# Reshaping a nanobody interface on a Legionella HIT family hydrolase

The surface covered by this nanobody spanned two helices and neighbouring loops of a Legionella diadenosine tetraphosphate (Ap4A) hydrolase-like protein of the HIT family. It mixed aromatic and aliphatic side chains with acidic and basic ones. All structures and binding effects below were predicted by evaluating modelled interfaces, and none was measured.

Target sequence: MSFIVDPRIVSTCIELGDWSLSRVFLKNNADYPWLILVPRVDNIQDLDQLPQELQHTLMDEISRLSTLVRDYFTPDKINVATLGNIVSQLHVHVVARFTNDRLWPHGIWQDVQPSPSREENTRQTLVEELRIRINSFIVPENQV

Starting nanobody: EVQLVESGGGLVQAGGSLRLSCVASGISSGWRRRAWYRQPPGNERDWVATIRFRKTDAADSVKGRFTVSRDNAKNTLYLQMNSLEPEDTATYYCWDFGNAIWGQGTLVTVSS

Folding the sequences together gives this model.
Amino acid sequence: MSFIVDPRIVSTCIELGDWSLSRVFLKNNADYPWLILVPRVDNIQDLDQLPQELQHTLMDEISRLSTLVRDYFTPDKINVATLGNIVSQLHVHVVARFTNDRLWPHGIWQDVQPSPSREENTRQTLVEELRIRINSFIVPENQV
Amino acid sequence: EVQLVESGGGLVQAGGSLRLSCVASGISSGWRRRAWYRQPPGNERDWVATIRFRKTDAADSVKGRFTVSRDNAKNTLYLQMNSLEPEDTATYYCWDFGNAIWGQGTLVTVSS
């Protein structure tokens, strides 16, 4: 049985890898480092609908992703949210925020057009670096 | 090991421009936080500008004149310095926050 991510997430994000519960994505947005966790459980819209054991696993993965985001991007804050008013499939946003970012101090869930994206290899470099970190957690950091 | 090597310093007349480079080796910095600092003769090291992801910030004294940028393909951090003034005379250092390491510095002298 295959798990299917909502096409609207697939079309707006780049897949980074799978953890034990969630598929990890990078949102295509030039203004913020914006990651998304999609727990691979069918027919779940909200957190309370996950079996309790998986709620705990999801929180562990949110924490792990937040640590990764903090280490890599050194943000001023990390915003964590699940909304689902447009895409009802359960997904959790983990967003690096900076005091000089476009919508500070407001949530990024506002109806605001993102900054234009540039066609360059810089996005590919970010994806490559994040994929390494998402998929290499088992390797001790001090070996490099 | 991590090394940072600055270049591009030199003697320039007031009103002129310079571009400093900081090439990193042994580090996969990507989009991580990096900064420029400067140490005027006989003074302490002062913050100049920082880049995090695609966001930049600069000290009030250089805002509008200095621009920090990077080229991740070359693993290089840049500082474009325009409208240079004698008070900009200093040794300029790049700093990598993740590894807590400085470069050797590059001297900029601005003559009146």

Numbering runs sequentially along each chain, without an antibody scheme. Every replacement was made in the binder's working design, the best one up to that point, and compared with it.

## CDR1 and the target's helices

The first design carried Trp31Tyr in CDR1, where tryptophan had packed on the target's Tyr72, Thr122 and Leu126 and made a backbone hydrogen bond to Tyr72. In the prediction, the replacement seemed to help binding, and it was kept. Tyrosine packed on the target's Phe73, Thr122 and Leu126 and hydrogen-bonded to Glu119. Its smaller ring with a polar tip probably fitted this partly nonpolar patch better.

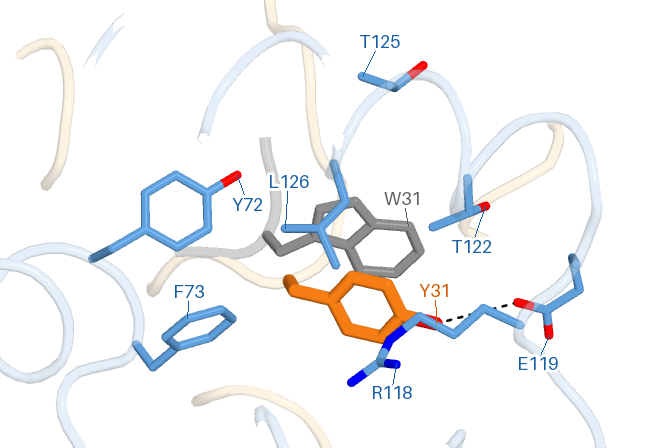
Trp31Tyr beside the target's Phe73, Glu119, Thr122 and Leu126, with the old side chain gray, the new one orange and target residues blue. Only one of the repeated predictions is pictured each time, with dashes for its possible hydrogen bonds; some don't hold up in repeat predictions, and the text doesn't count them.

Tyr31Arg exchanged that ring, and its hold on the same patch, for a flexible, positive side chain. With it, affinity was expected to drop sharply, so tyrosine stayed. The variant could not be placed reliably on the target, leaving lost ring packing as only a plausible cause.

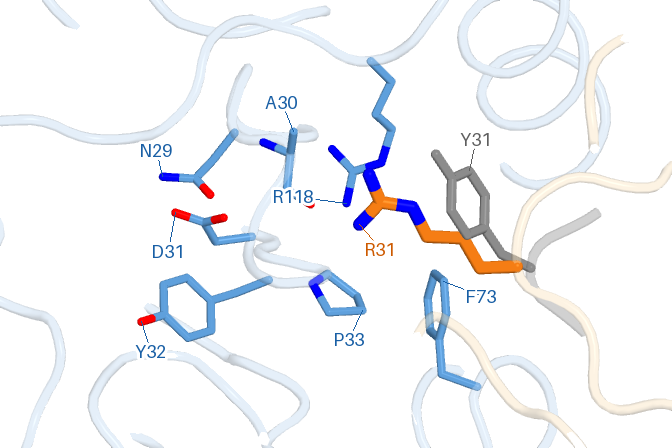
Tyr31Arg laid onto the earlier design's pose, near the target's Tyr32, Phe73 and Arg118.

The next design combined Ser28Thr and Arg33Gly in CDR1 with Gly98Pro and Ala100Lys in CDR3. Ser28 had hydrogen-bonded to the target's Thr125 and Glu129, Arg33 had rested on its Thr74, and the CDR3 pair had made no lasting contact. Predicted affinity rose, and all four were carried forward. Gly33 formed a backbone-to-backbone hydrogen bond with the target's Tyr72, and Pro98 packed against that tyrosine. Thr28 and Lys100 only grazed the target, while the binder's Ser29 took over contacts with Thr125 and Glu129. A closer fit around Tyr72 may have helped, but no single replacement could be credited.

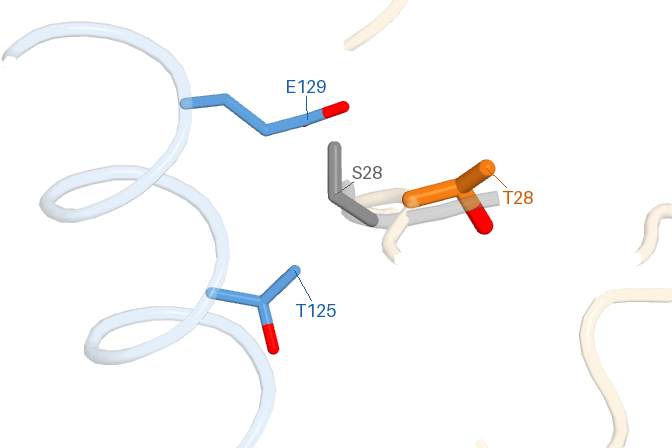
Ser28Thr beside the target's Thr125 and Glu129.

## Contacts from CDR2 and CDR3, with position 31

Phe53Lys altered a CDR2 residue that lay against the target's Asp31, Pro33 and Phe98. The variant was predicted to be a much weaker binder and was set aside. No dependable binding geometry emerged. Despite the nearby aspartate, this site probably needed a broad nonpolar face more than a positive charge.

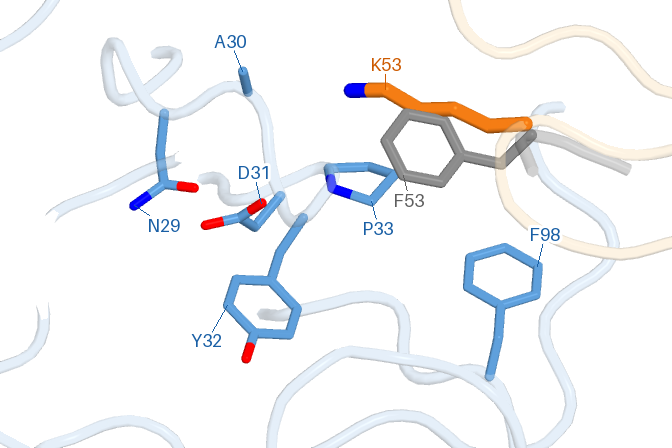
Phe53Lys laid onto the earlier design's pose, near the target's Asp31, Tyr32, Pro33 and Phe98.

Tyr31Thr and Pro98Asn together replaced the ring on the target's Phe73, Thr122 and Leu126 and the proline on its Tyr72. Computed affinity decreased steeply, and neither was kept. The modelled complex was too uncertain to interpret, and either loss of packing could have been responsible.

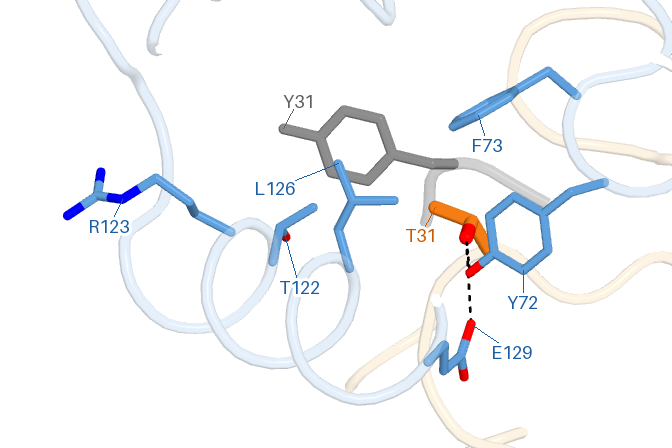
Tyr31Thr near the target's Phe73, Thr122 and Leu126.

Phe97Leu shrank a CDR3 side chain that only brushed the target's Asp71 and Thr74. The modelled interaction was weakened, so phenylalanine remained. Leucine packed on Thr74, but hydrogen bonds from the binder's Gly33 to the target's Tyr72 and from Ser29 to Glu129 disappeared. The cost may therefore have come from a disturbed CDR1.

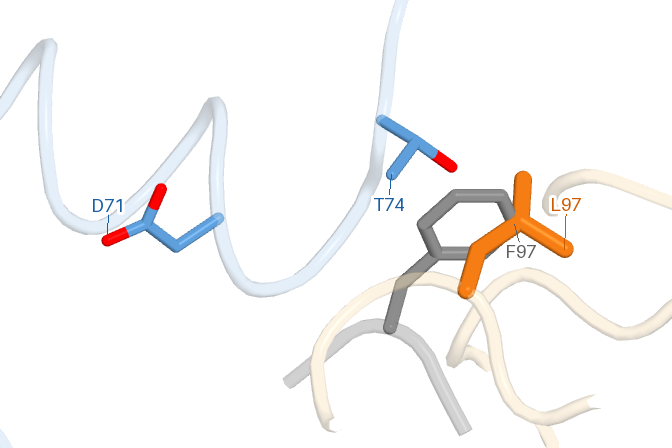
Phe97Leu beside the target's Asp71 and Thr74.

Phe53Trp and Phe97Ser then changed two phenylalanines, one seated on the target's Asp31, Pro33 and Phe98, the other skimming Asp71 and Thr74. The pair appeared to improve predicted binding and joined the working design. Trp53 extended the packing to the target's Tyr32 and Phe73 and hydrogen-bonded to the Asp31 backbone. Ser97 hydrogen-bonded to the target's Thr74 and the backbone of Asp71. A larger ring in an aromatic site and a hydroxyl at a polar one both made chemical sense, though their shares were not separated.

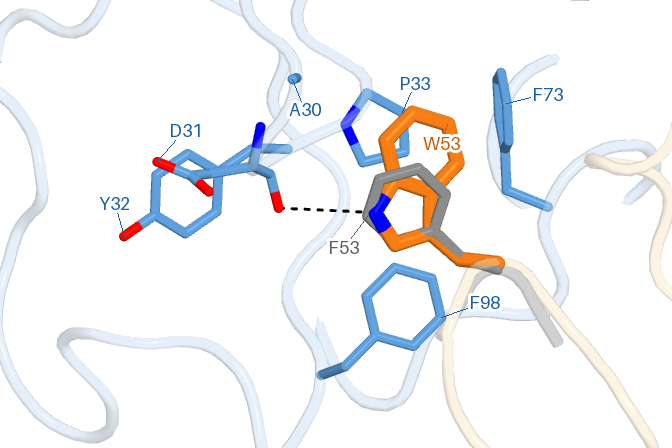
Phe53Trp among the target's Asp31, Tyr32, Pro33, Phe73 and Phe98.

## The middle of CDR1 and its surroundings

Tyr31Lys again replaced the ring lying on the target's Phe73, Thr122 and Leu126. Affinity was predicted to decrease, and the lysine was not adopted. It formed a salt bridge with the target's Glu119 and still reached Thr122 and Leu126, but lost Phe73. An exposed charge pair apparently could not repay the loss of a flat ring.

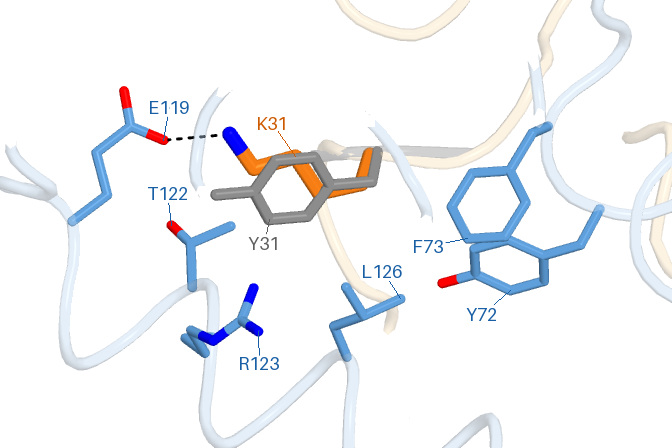
Tyr31Lys beside the target's Phe73, Glu119, Thr122 and Leu126.

Tyr31Asp was paired with Ser97Arg, changing both that ring and the serine bonded to the target's Asp71 and Thr74. Predicted affinity fell far below that of the working design, which stood. No trustworthy pose was found. Aspartate may have been repelled by the target's Glu119, or arginine may have crowded its site.

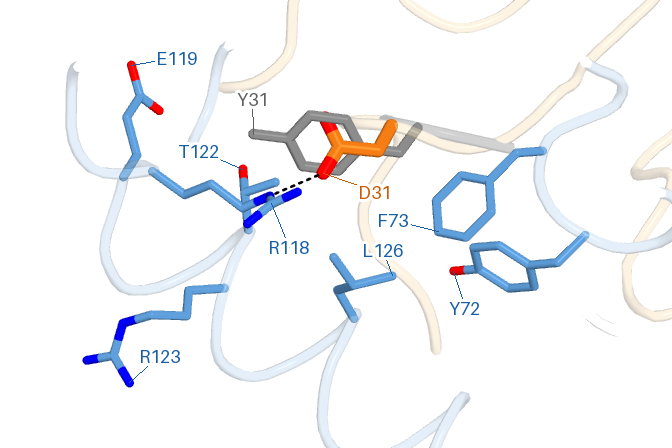
Tyr31Asp near the target's Phe73, Glu119, Thr122 and Leu126.

Gly33Ser added a small side chain to a residue whose contact had been a backbone hydrogen bond with the target's Tyr72. This variant was modelled as a stronger binder and became the working design. Serine kept that bond, packed on the target's Phe73 and Thr74, and hydrogen-bonded to Thr74 in place of the binder's Ser97. It probably filled a small gap without displacing the backbone.

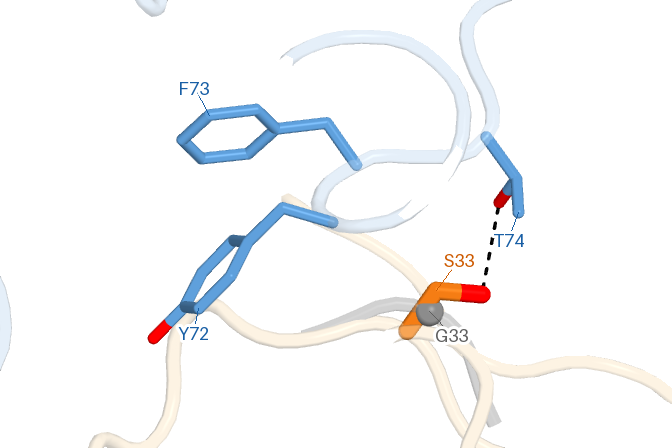
Gly33Ser beside the target's Tyr72, Phe73 and Thr74.

Arg32Trp replaced an arginine that packed on the target's Tyr72 and formed a salt bridge with Glu129, while lying near the like-charged Arg133. Computed affinity decreased, and arginine was retained. Tryptophan made only glancing contact with Tyr72. Losing the salt bridge and packing likely outweighed any relief from repulsion.

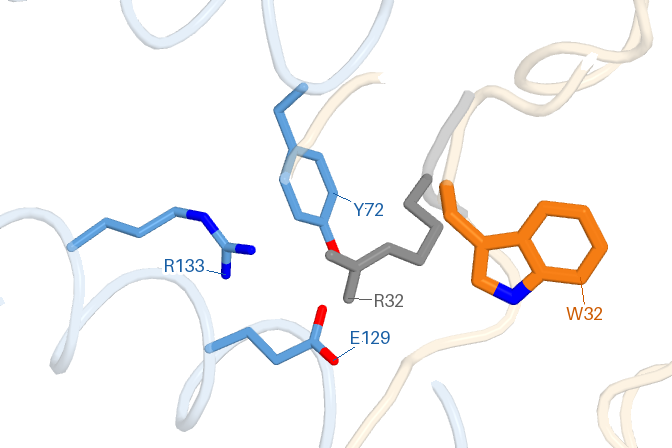
Arg32Trp near the target's Tyr72, Glu129 and Arg133.

## The core and rim of the interface

Trp53Gly removed the side chain spanning the target's Asp31, Tyr32, Pro33, Phe73 and Phe98. The predicted interaction was greatly weakened, and tryptophan stayed. Glycine held no lasting contact, which suggested that filling this site was a major source of binding.

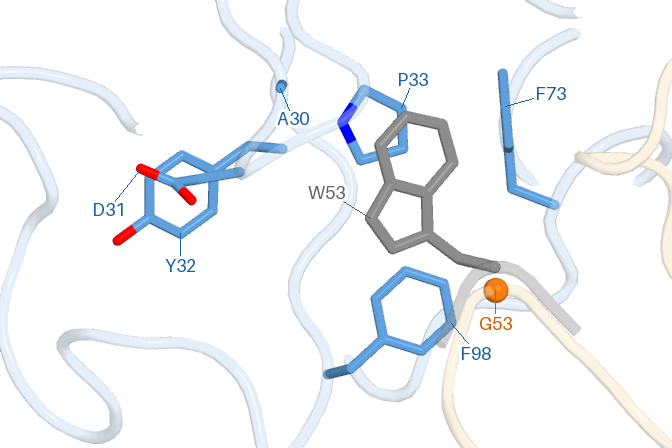
Trp53Gly near the target's Tyr32, Pro33, Phe73 and Phe98.

Tyr31Gly removed the ring that now rested on the target's Thr122 and Leu126. In the model it seemed to hurt binding severely, and it was dropped. Glycine merely brushed the target's Tyr72 and Phe73, and the binder's Ser29 lost its packing on Leu126. The ring probably both covered the helix and steadied CDR1.

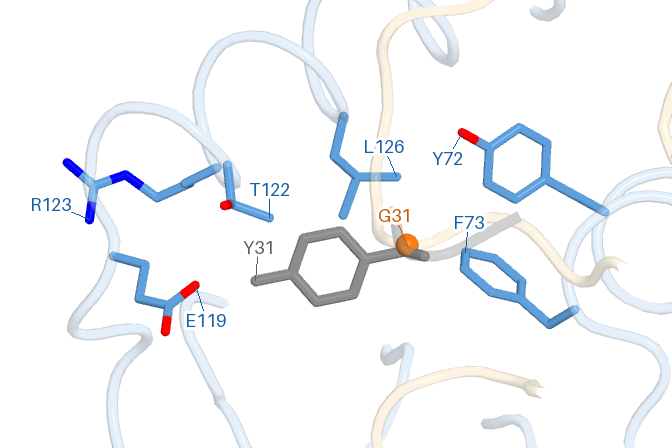
Tyr31Gly near the target's Tyr72, Phe73, Thr122 and Leu126.

Ala58Tyr enlarged a CDR2 residue that had no regular contact with the target. Affinity was expected to stay about the same, and the working design was unchanged. Tyrosine found no partner either, presumably because it lay outside the interface.

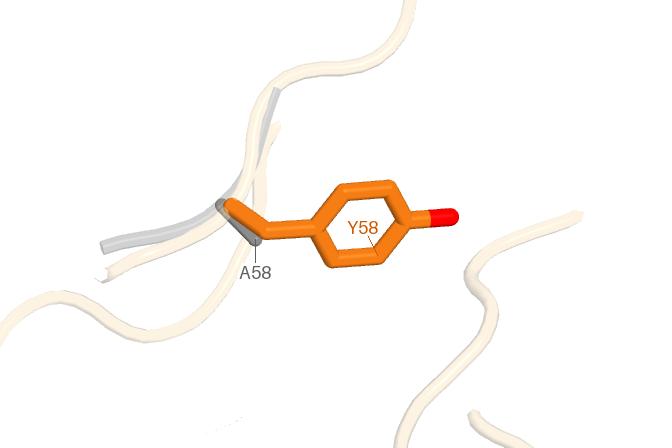
Ala58Tyr, with no target residue close enough to be drawn.

Pro98Asp replaced the CDR3 proline that packed on the target's Tyr72 and made a backbone hydrogen bond to Arg133. Predicted affinity fell markedly, so proline was kept. Aspartate gained a salt bridge with Arg133 and still touched Tyr72, but also lay against the target's acidic Asp71, while the binder's Ser29 lost contacts. Charge repulsion and a less rigid loop were both possible causes.

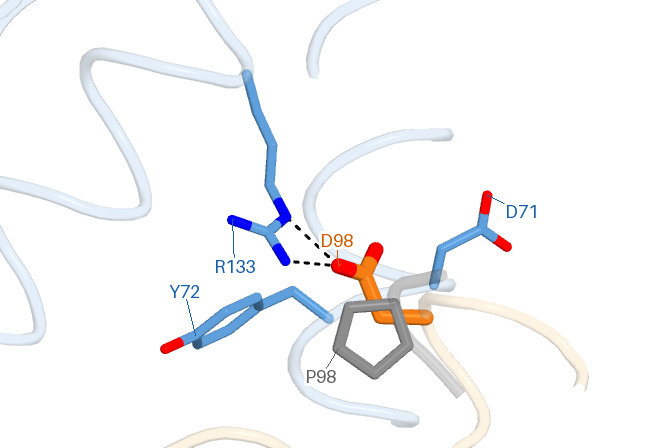
Pro98Asp beside the target's Asp71, Tyr72 and Arg133.

Another design combined Thr28Arg, Arg32Gly, Arg52Asn and Ser97Ala. Thr28 had grazed the target's Thr125 and Glu129, Arg32 and Arg52 had formed salt bridges with Glu129 and Asp76 respectively, and Ser97 had bonded to the Asp71 backbone. The variant was computed to be a far weaker binder and was discarded. Arg28 packed on the target's Thr125 and Asn52 hydrogen-bonded to Thr74, but both salt bridges and the serine's bond vanished. Those losses probably mattered, although their individual costs were unknown.

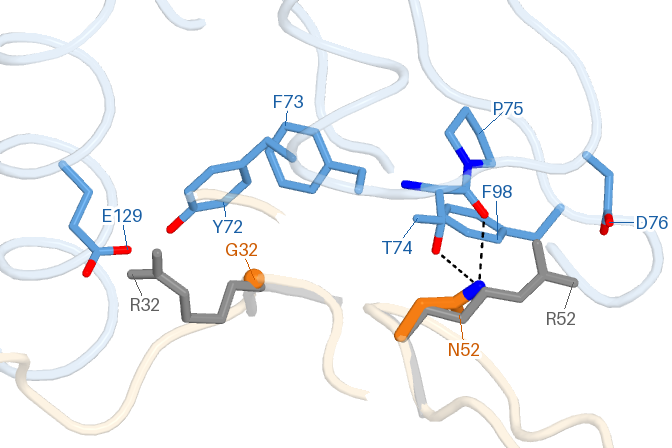
Arg52Asn and Arg32Gly near the target's Tyr72, Thr74, Asp76, Phe98 and Glu129.

Arg54Ser changed a CDR2 residue that hydrogen-bonded to the target's Ala30 backbone and Asn100, close to the like-charged Arg118. Predicted affinity roughly matched the working design, which kept its arginine. Serine hydrogen-bonded to Arg118 and the binder's Trp53 gained contacts, but the original bonds were lost. Gains and losses seemed to cancel.

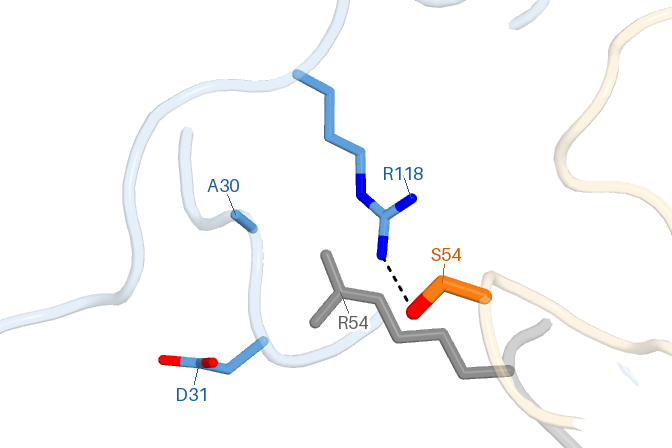
Arg54Ser beside the target's Ala30, Asp31 and Arg118.

## What the target's surface favored

The best design overall was the one completed by Gly33Ser. It differed from the start by Ser28Thr, Trp31Tyr, Arg33Ser, Phe53Trp, Phe97Ser, Gly98Pro and Ala100Lys, and was predicted to bind far better, with a confidently modelled interface.

Final nanobody: EVQLVESGGGLVQAGGSLRLSCVASGITSGYRSRAWYRQPPGNERDWVATIRWRKTDAADSVKGRFTVSRDNAKNTLYLQMNSLEPEDTATYYCWDSPNKIWGQGTLVTVSS

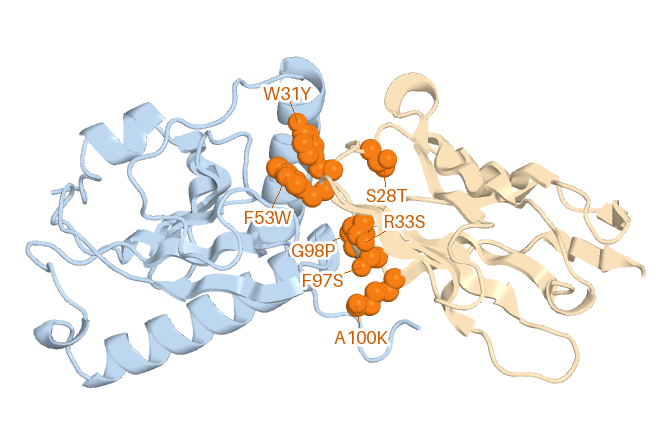
The whole final complex, with the target pale blue, the binder pale orange and side chains that differ from the start as orange spheres.

The predictions favored two aromatic anchors on the binder: tyrosine at 31 against the target's Thr122 and Leu126, and a large ring at 53 against its Tyr32, Pro33, Phe73 and Phe98. Between them, they favored a small serine at 33, bonded to the target's Tyr72 and Thr74. Proline at 98 suited Tyr72, and arginine at 32 paired well with Glu129. Arginine at 52, facing the target's Asp76, and serine at 97, facing Asp71, looked suitable too, though neither was tested alone. Positions 54 and 58 tolerated the replacements tried.

The predictions argued against glycine or charged residues at either anchor, tryptophan at 32 and aspartate at 98. On this surface, a new salt bridge did not make up for giving up a well-seated ring.